Mutations in a minibinder against Aurantiacibacter thymidylate synthase

The target was thymidylate synthase from Aurantiacibacter, possibly a single domain of it.

Target sequence: MTSVNIETKSKITKTDDCVETVVDEELVLMNIVSGVFYSLKDTGRRAWELLEGEQTFGALVDAMCSEYDVAEQTCRTELAKLIGDLEERSLVQVG

Starting binder sequence: SNSRFSLKEFSNKMLAYMMKIIEKIQELHTKLLEAKKAGDKKSYKKILKEIKAYIKFLAREFFKLGLFQQ

Backbone model:
Amino acid sequence: MTSVNIETKSKITKTDDCVETVVDEELVLMNIVSGVFYSLKDTGRRAWELLEGEQTFGALVDAMCSEYDVAEQTCRTELAKLIGDLEERSLVQVG
Amino acid sequence: SNSRFSLKEFSNKMLAYMMKIIEKIQELHTKLLEAKKAGDKKSYKKILKEIKAYIKFLAREFFKLGLFQQ
């Protein structure tokens, strides 16, 4: 987890094990296999929403930096942590 | 909020009725995958809508009961 390195060209895809729906402005994610529920709100929810279809990590960083007043390196570090957390829980695959 | 990129995990401490609903979701998900494999888009959409309804119900119960991982 602390050594998550995601290359700019890495593809991030949502897994078939995850079902998502919106509840009271939070995005609720369920890993169907484990039965565990998660939620994302604010910028984390937006980052997830930007993963429609095939999305590279670099494209995700660019889109998020364009939408928010955040330094690129900070955005990259925070997004890498989020994607690593999602991958660890089988909510996304990193290729 | 402070960390807007953070992923929140709900507690895995469950009441009996919640466990029954999770089992129902898992059964429906098996049927969802069967519908996808068969190319049955009508059934896929119907089953997915039902799954999302159960997930919404459980999420609201988790919020109401304060079942979040500490």

All structures and outcomes described here were computed with a structural model, and none was verified by measurement.

1. The first variant combined p.Phe5Leu, p.Ile51Val, p.Lys56Tyr and p.Leu58Ile in the binder. Phe5 had no stable contact, while in the second helix Ile51 touched target Val19, Lys56 target Thr21 and Val23, and Leu58 target Phe37. The mutations were predicted to diminish binding sharply, leaving the starting design as the current lead. The binder could not be placed reliably, perhaps because three contacts along one helix had been reshaped together.

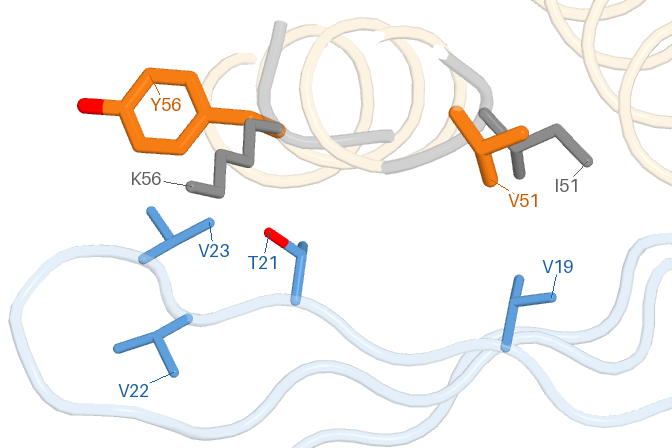
Binder p.Lys56Tyr and p.Ile51Val near target Val19, Thr21 and Val23, with old side chains gray, new ones orange and target residues blue. These views use one predicted model apiece and draw its polar contacts as dashes; the text goes by what most predictions agree on, which may be fewer bonds.

2. Next came p.Leu7Gln, at a loop position without a steady partner, and p.His29Asn, in the first helix. His29 had hydrogen-bonded to the backbone of target Asp16 and rested against target Ile32. The pair was expected to reduce affinity greatly. No dependable binding mode emerged; asparagine may have offered too little surface to cover the target's isoleucine.

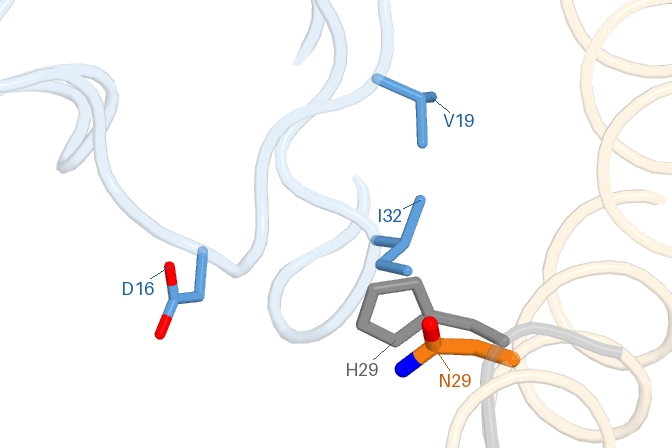
Binder p.His29Asn beside target Asp16, Val19 and Ile32.

3. The mutations p.Glu9Ser and p.Leu58Glu replaced a strand residue with no lasting contact and the leucine lying against target Phe37. Predicted binding diminished steeply. The resulting geometry was uncertain, but burying a carboxylate against a phenyl ring would plausibly be costly, since the charge must shed its water.

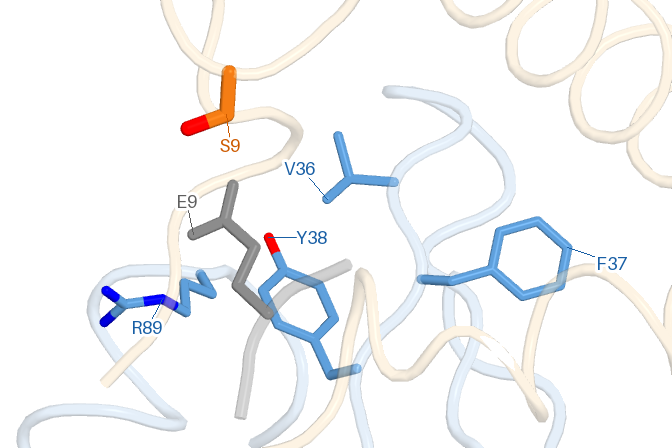
Binder p.Glu9Ser, overlaid on the earlier pose, near target Val36, Tyr38 and Arg89.

4. This variant paired p.Leu7Trp, in the unengaged loop, with p.Ile22Leu, where the first helix met target Met30. It was expected to reduce affinity. With no trustworthy placement of the binder, contacts could not explain the loss.

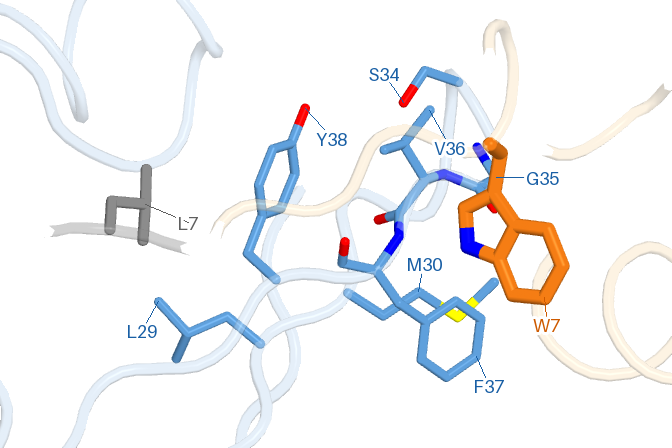
Binder p.Leu7Trp, overlaid on the earlier pose, near target Met30, Phe37 and Tyr38.

5. Of the residues replaced by p.Met19Gln and p.Phe62Met, only Phe62 had a steady partner, target Phe37. The variant was predicted to boost binding and became the current lead, carrying both mutations forward. Met62 kept that contact, and Gln19 made none. Elsewhere, binder Phe5 now reached target Leu82, and binder Phe10 target Tyr38. A flexible methionine may have helped the binder's N-terminal segment settle, although neither mutation was tested alone.

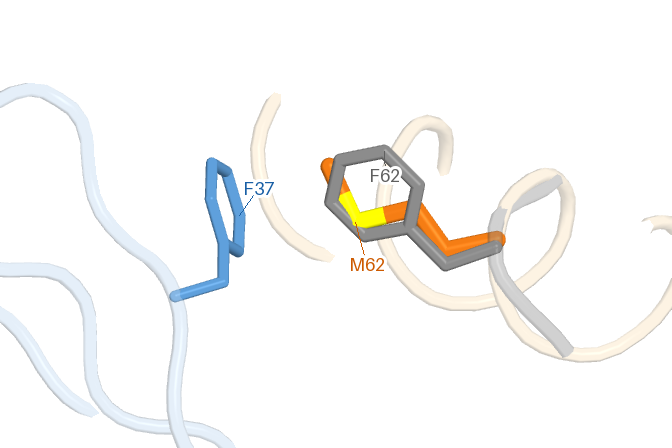
Binder p.Phe62Met beside target Phe37.

6. Two lysines changed in p.Lys8Leu and p.Lys36Arg. Lys8 had shared a backbone hydrogen bond with target Ser39, close to the like charge of target Lys41, while Lys36 formed a salt bridge with target Asp16. Expected affinity was essentially unchanged, and neither mutation was kept. Both bonds survived, as suits a main-chain interaction and a conserved positive charge. Relieving the repulsion apparently mattered little.

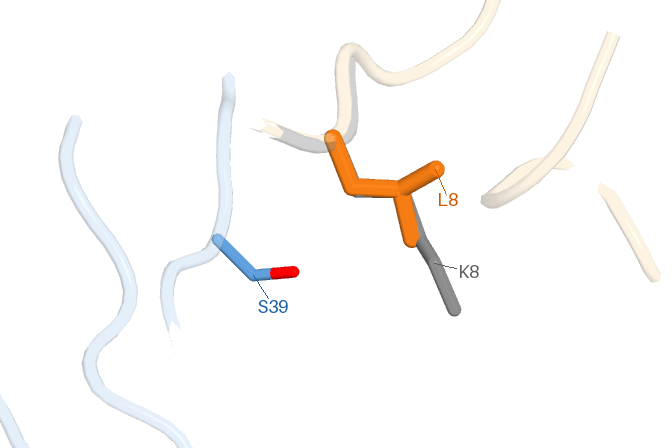
Binder p.Lys8Leu beside target Ser39.

7. The next variant carried p.Leu7Arg, p.Lys8Asp, p.Lys52Leu and p.Arg60Tyr. In the current lead, Leu7 nestled among target Tyr38, Leu40 and Leu86, and Lys8 paired with target Ser39. Lys52 lay across target Val19 and Thr21, and Arg60 against target Val23. Together, the mutations were predicted to diminish binding severely. The binder shifted, and of the new residues only Tyr60 held its contact. A charge at the hydrophobic Leu7 site may have dislodged the loop.

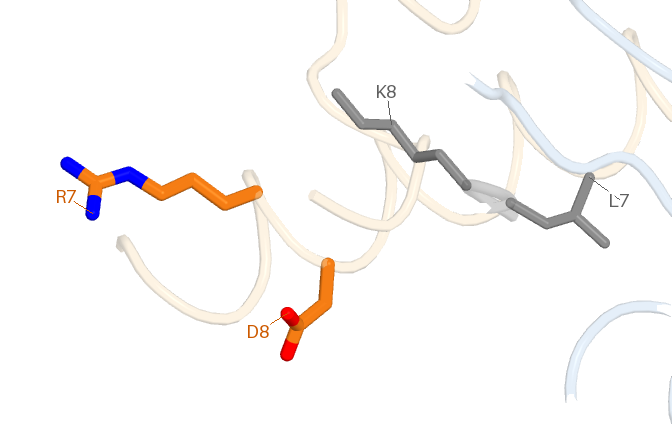
Binder p.Leu7Arg and p.Lys8Asp, with the old binder overlaid on the new pose and no target residue close enough to draw.

8. Another combination brought p.Phe10His, p.Ile25Leu, p.Leu48Ile and p.Leu58Gln. Phe10 had paired with the backbone of target Phe37 and covered target Phe37 through Ser39. Ile25 met target Met30, Leu48 grazed target Val19, and Leu58 touched target Phe37. Expected affinity was greatly reduced. The complex was poorly defined, possibly because two nonpolar neighbours of target Phe37 had become polar.

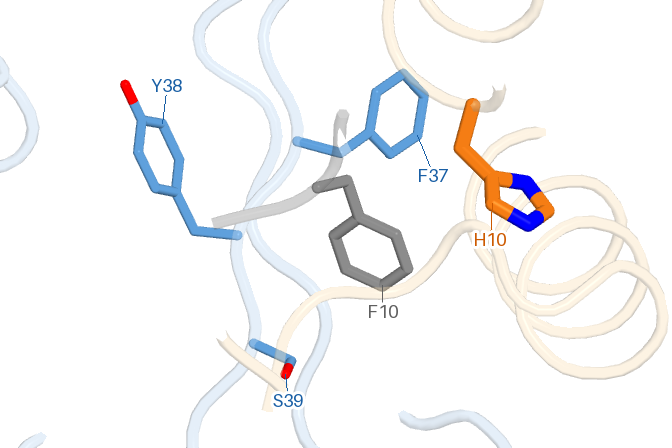
Binder p.Phe10His, overlaid on the earlier pose, with target Phe37, Tyr38 and Ser39.

9. With p.Arg4Gly and p.Phe63Ile, the binder gave up an arginine whose backbone bonded to target Thr43 and a ring touching target Val23 and Glu26. Predicted binding held level, so the current lead stayed. Gly4 kept the bond and added one to the backbone of target Gly44, whereas Ile63 lost contact. A gain and a loss may have cancelled.

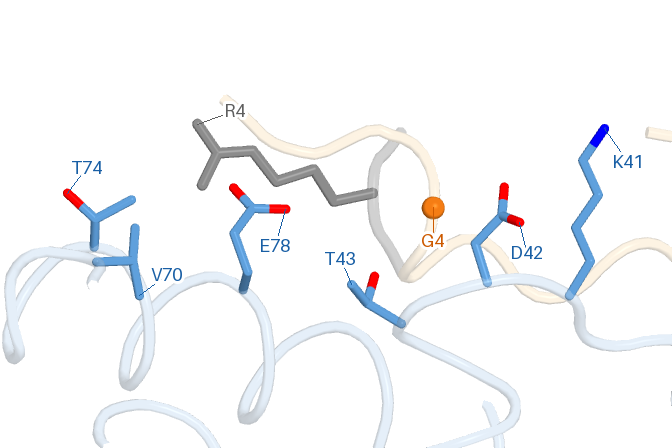
Binder p.Arg4Gly near target Asp42, Thr43 and Glu78.

10. Both p.Lys52Arg and p.Ala59Met fell in the second helix, where Lys52 touched target Val19 and Thr21, and Ala59 target Val23 and Val28. They were expected to reduce affinity markedly. Arg52 bonded to the backbone of target Glu20 and Met59 reached target Phe37, but binder Lys36 lost its salt bridge, and binder positions 51 and 52 left target Val19. The bulkier side chains may have disturbed the seating of the helix.

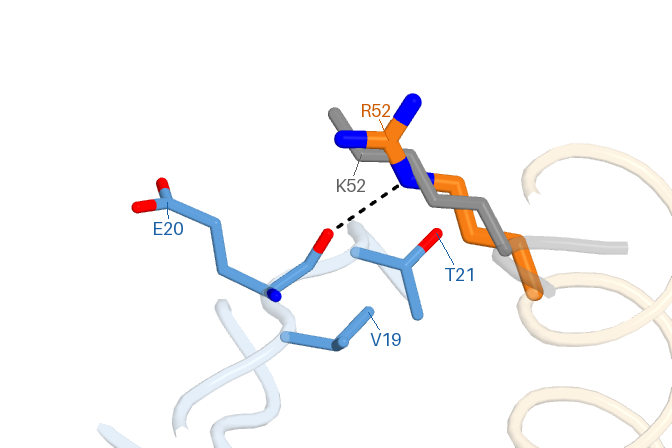
Binder p.Lys52Arg beside target Val19, Glu20 and Thr21.

11. Here p.Arg4Lys and p.Leu7Ala accompanied p.His29Leu and p.Arg60His. Arg4 had bonded to target Thr43, Leu7 filled the patch around target Leu40, His29 engaged target Asp16 and Ile32, and Arg60 touched target Val23. The set was predicted to diminish binding strongly. No reliable arrangement was found; among other possible causes, alanine may have been too short to anchor the loop.

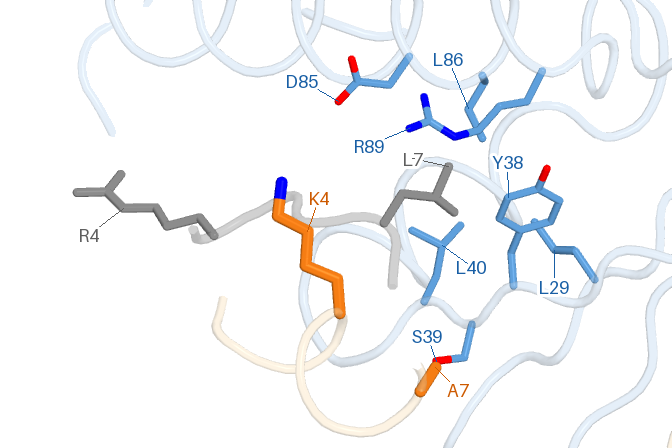
Binder p.Leu7Ala and p.Arg4Lys, overlaid on the earlier pose, with target Tyr38, Leu40 and Leu86.

12. The same loop positions changed in p.Arg4Met and p.Leu7Met, joined by p.Gln26Met and p.Ile55Leu. Gln26 had bonded to the backbone of target Ile32, and Ile55 sat among target Val19, Thr21, Met30 and Phe37. Affinity was expected to be much reduced. Yet Met4, Met7 and Leu55 all gained neighbours, including target Tyr68, Arg89 and Glu20, respectively. Those additions perhaps failed to offset the lost Gln26 hydrogen bond and the withdrawal of binder Lys52.

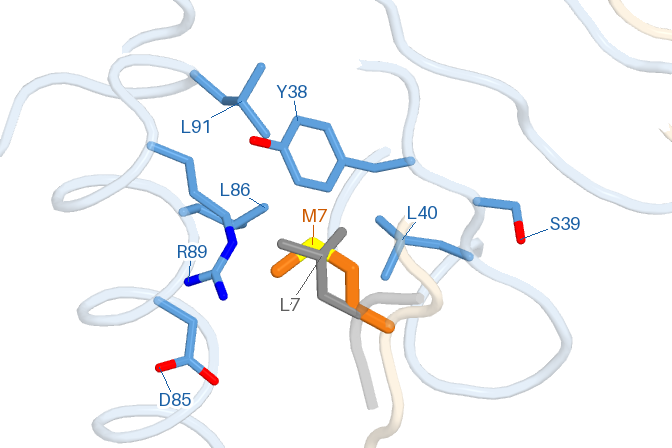
Binder p.Leu7Met among target Tyr38, Leu40, Leu86 and Arg89.

13. This variant comprised p.Phe5Lys, p.Ser6Thr, p.Gln26Met and p.His29Phe. Phe5 had lodged among target Thr43, Met64, Glu78, Leu79 and Leu82, Ser6 brushed target Ser39 and Leu40, and Gln26 and His29 both touched target Ile32. The prediction was for greatly diminished binding. The binder's position was unresolved, but lysine seemed a poor match for the largely nonpolar surroundings of Phe5.

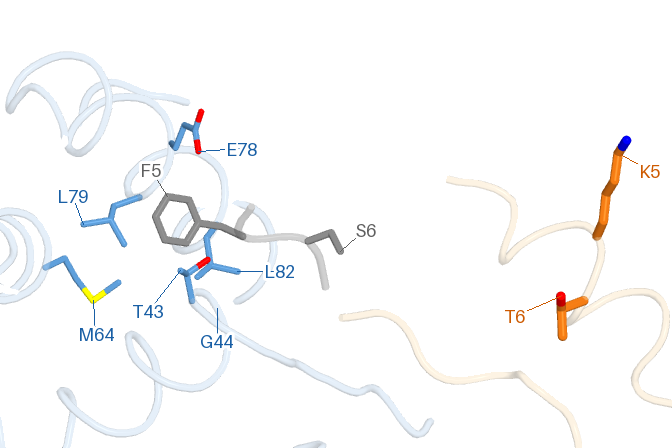
Binder p.Phe5Lys and p.Ser6Thr, overlaid on the earlier pose, with target Thr43, Met64 and Leu79.

14. The pair p.His29Leu and p.Lys52Asn replaced the histidine bonded to target Asp16 and the lysine spanning target Val19 and Thr21. It was expected to reduce affinity substantially. No credible complex resulted. Asparagine lacks lysine's long hydrocarbon stem, which may have mattered, though the two effects could not be separated.

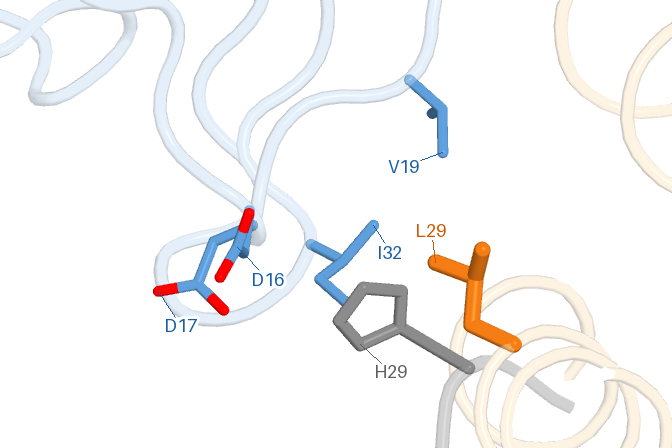
Binder p.His29Leu near target Asp16, Val19 and Ile32.

15. Three adjacent mutations, p.Phe5Leu, p.Ser6Gln and p.Leu7Val, came with p.Ala59Lys. Phe5 and Leu7 had occupied the patches around target Met64 and Leu40, flanking the lightly engaged Ser6, while Ala59 faced target Val23 and Val28. Modelled binding diminished drastically. The binder's placement was uncertain; smaller loop anchors and a long, charged residue facing two valines were both plausible causes.

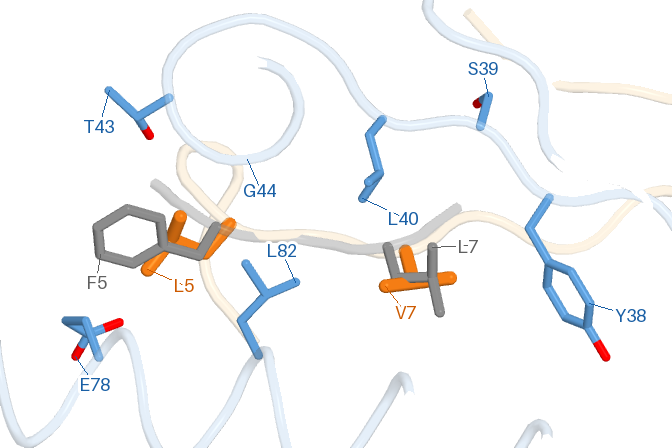
Binder p.Phe5Leu and p.Leu7Val with target Tyr38, Leu40, Thr43 and Leu82.

16. The next set was p.Arg4Gly, p.Ser6Ala, p.Phe10Met and p.His29Phe. Arg4 had bonded to target Thr43, Ser6 skimmed target Ser39 and Leu40, Phe10 lay along target Phe37 through Ser39, and His29 engaged target Asp16 and Ile32. Predicted to boost binding greatly, this variant became the current lead with all four mutations. Gly4 bonded to the backbones of target Thr43 and Gly44, and Ala6 remained peripheral. Met10 kept the strand pairing and touched target Val36 and Phe37, while Phe29 covered target Val19 and Ile32. Better backbone pairing and nonpolar coverage may have outweighed the lost bonds from binder His29 and Lys36 to target Asp16, but no single mutation could be credited.

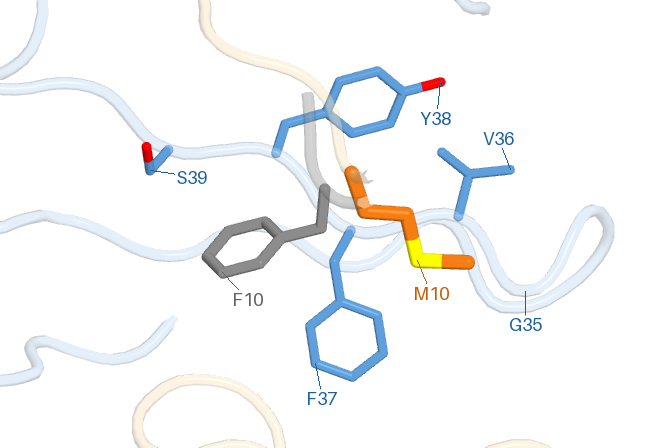
Binder p.Phe10Met beside target Val36, Phe37 and Tyr38.

17. This variant introduced p.Leu7Phe, p.Ile55Leu, p.Lys56Met and p.Leu58Met. Leu7 had contacted target Tyr38, Leu40, Asp85 and Leu86, while the three helix residues together covered target Val19, Thr21, Val23, Met30 and Phe37. The changes were expected to reduce affinity sharply. The helix positions retained their partners, but Phe7 had none, suggesting that the ring fitted the leucine's site poorly.

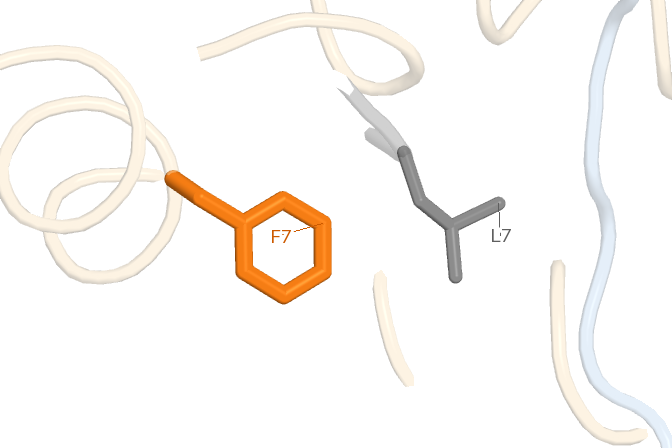
Binder p.Leu7Phe, with the old binder overlaid on the new pose and no target residue close enough to draw.

18. The mutations p.Phe29Ala and p.Lys56Pro removed the ring over target Val19 and Ile32 and the lysine along target Thr21 and Val23. They were predicted to diminish binding severely. Ala29 reached only target Ile32, and Pro56 scarcely met the lysine's former partners. Lost nonpolar coverage and proline's tendency to disrupt helices could both have contributed.

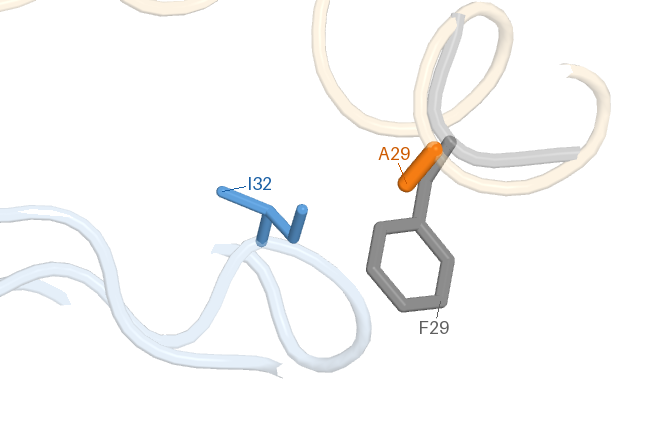
Binder p.Phe29Ala beside target Ile32, with the old binder overlaid on the new pose.

19. In p.Ser3Asn and p.Glu9Thr, the serine had no stable partner, whereas the glutamate touched target Val36 and Tyr38 and formed a salt bridge with target Arg89. Expected affinity stayed about the same, and the current lead was retained. Asn3 remained free and Thr9 touched only target Tyr38, so the salt bridge probably contributed little.

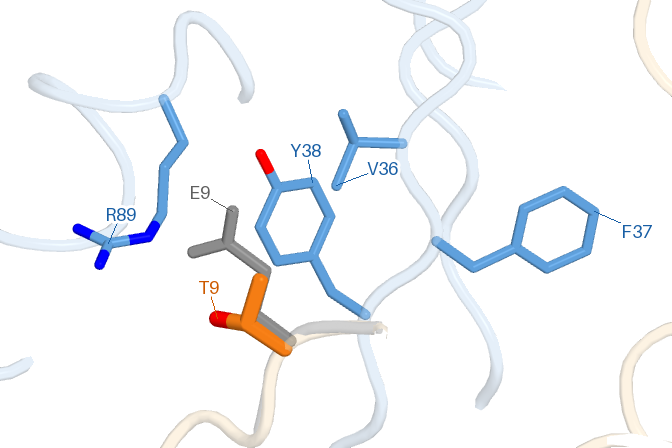
Binder p.Glu9Thr near target Val36, Tyr38 and Arg89.

The best design overall was variant 16, carrying p.Arg4Gly, p.Ser6Ala, p.Phe10Met, p.Met19Gln, p.His29Phe and p.Phe62Met. Together these were expected to enhance affinity greatly over the starting design, and the interface was modelled with confidence.

Final binder sequence: SNSGFALKEMSNKMLAYMQKIIEKIQELFTKLLEAKKAGDKKSYKKILKEIKAYIKFLAREMFKLGLFQQ

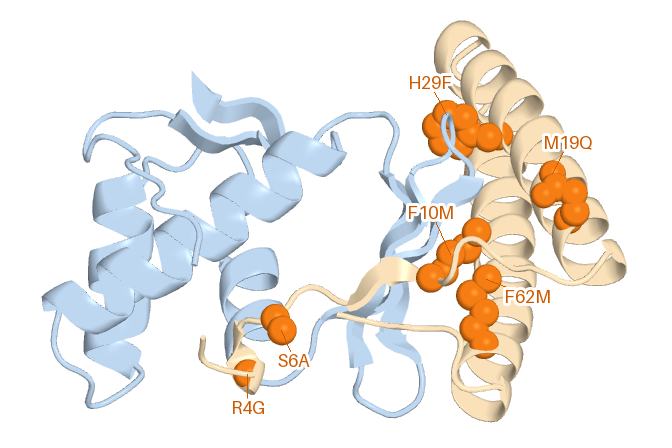
The final complex, with the target pale blue, the binder pale orange and side chains that differ from the start as orange spheres.

The predictions favored a binder that held this target with both an extended N-terminal segment and two helices. In that segment, they favored flexible Gly4 for backbone bonding, aromatic Phe5 against target Met64 and Leu79, and Leu7 against target Tyr38, Leu40 and Leu86. Binder positions 8 and 10 paired with the target strand through their backbones and allowed some variety in side chain.

On the helices, the preferred surface was largely nonpolar: Phe29 over target Val19 and Ile32, Ile55, Leu58 and Met62 around target Phe37, and small Ala59 against target Val28. The long stems of binder Lys52 and Lys56 flanked target Thr21, and binder Gln26 supplied a hydrogen bond to the backbone of target Ile32.

The predictions disfavored charges at binder positions 5, 7 and 58, bulk at 59 and proline in the second helix. Every variant that replaced Phe5, Leu7, Lys52, Ile55 or Leu58, even conservatively, had weaker predicted binding, whereas the salt bridges from binder Glu9 and Lys36 appeared dispensable. Because mutations always came in groups, these preferences for individual positions remained inferences.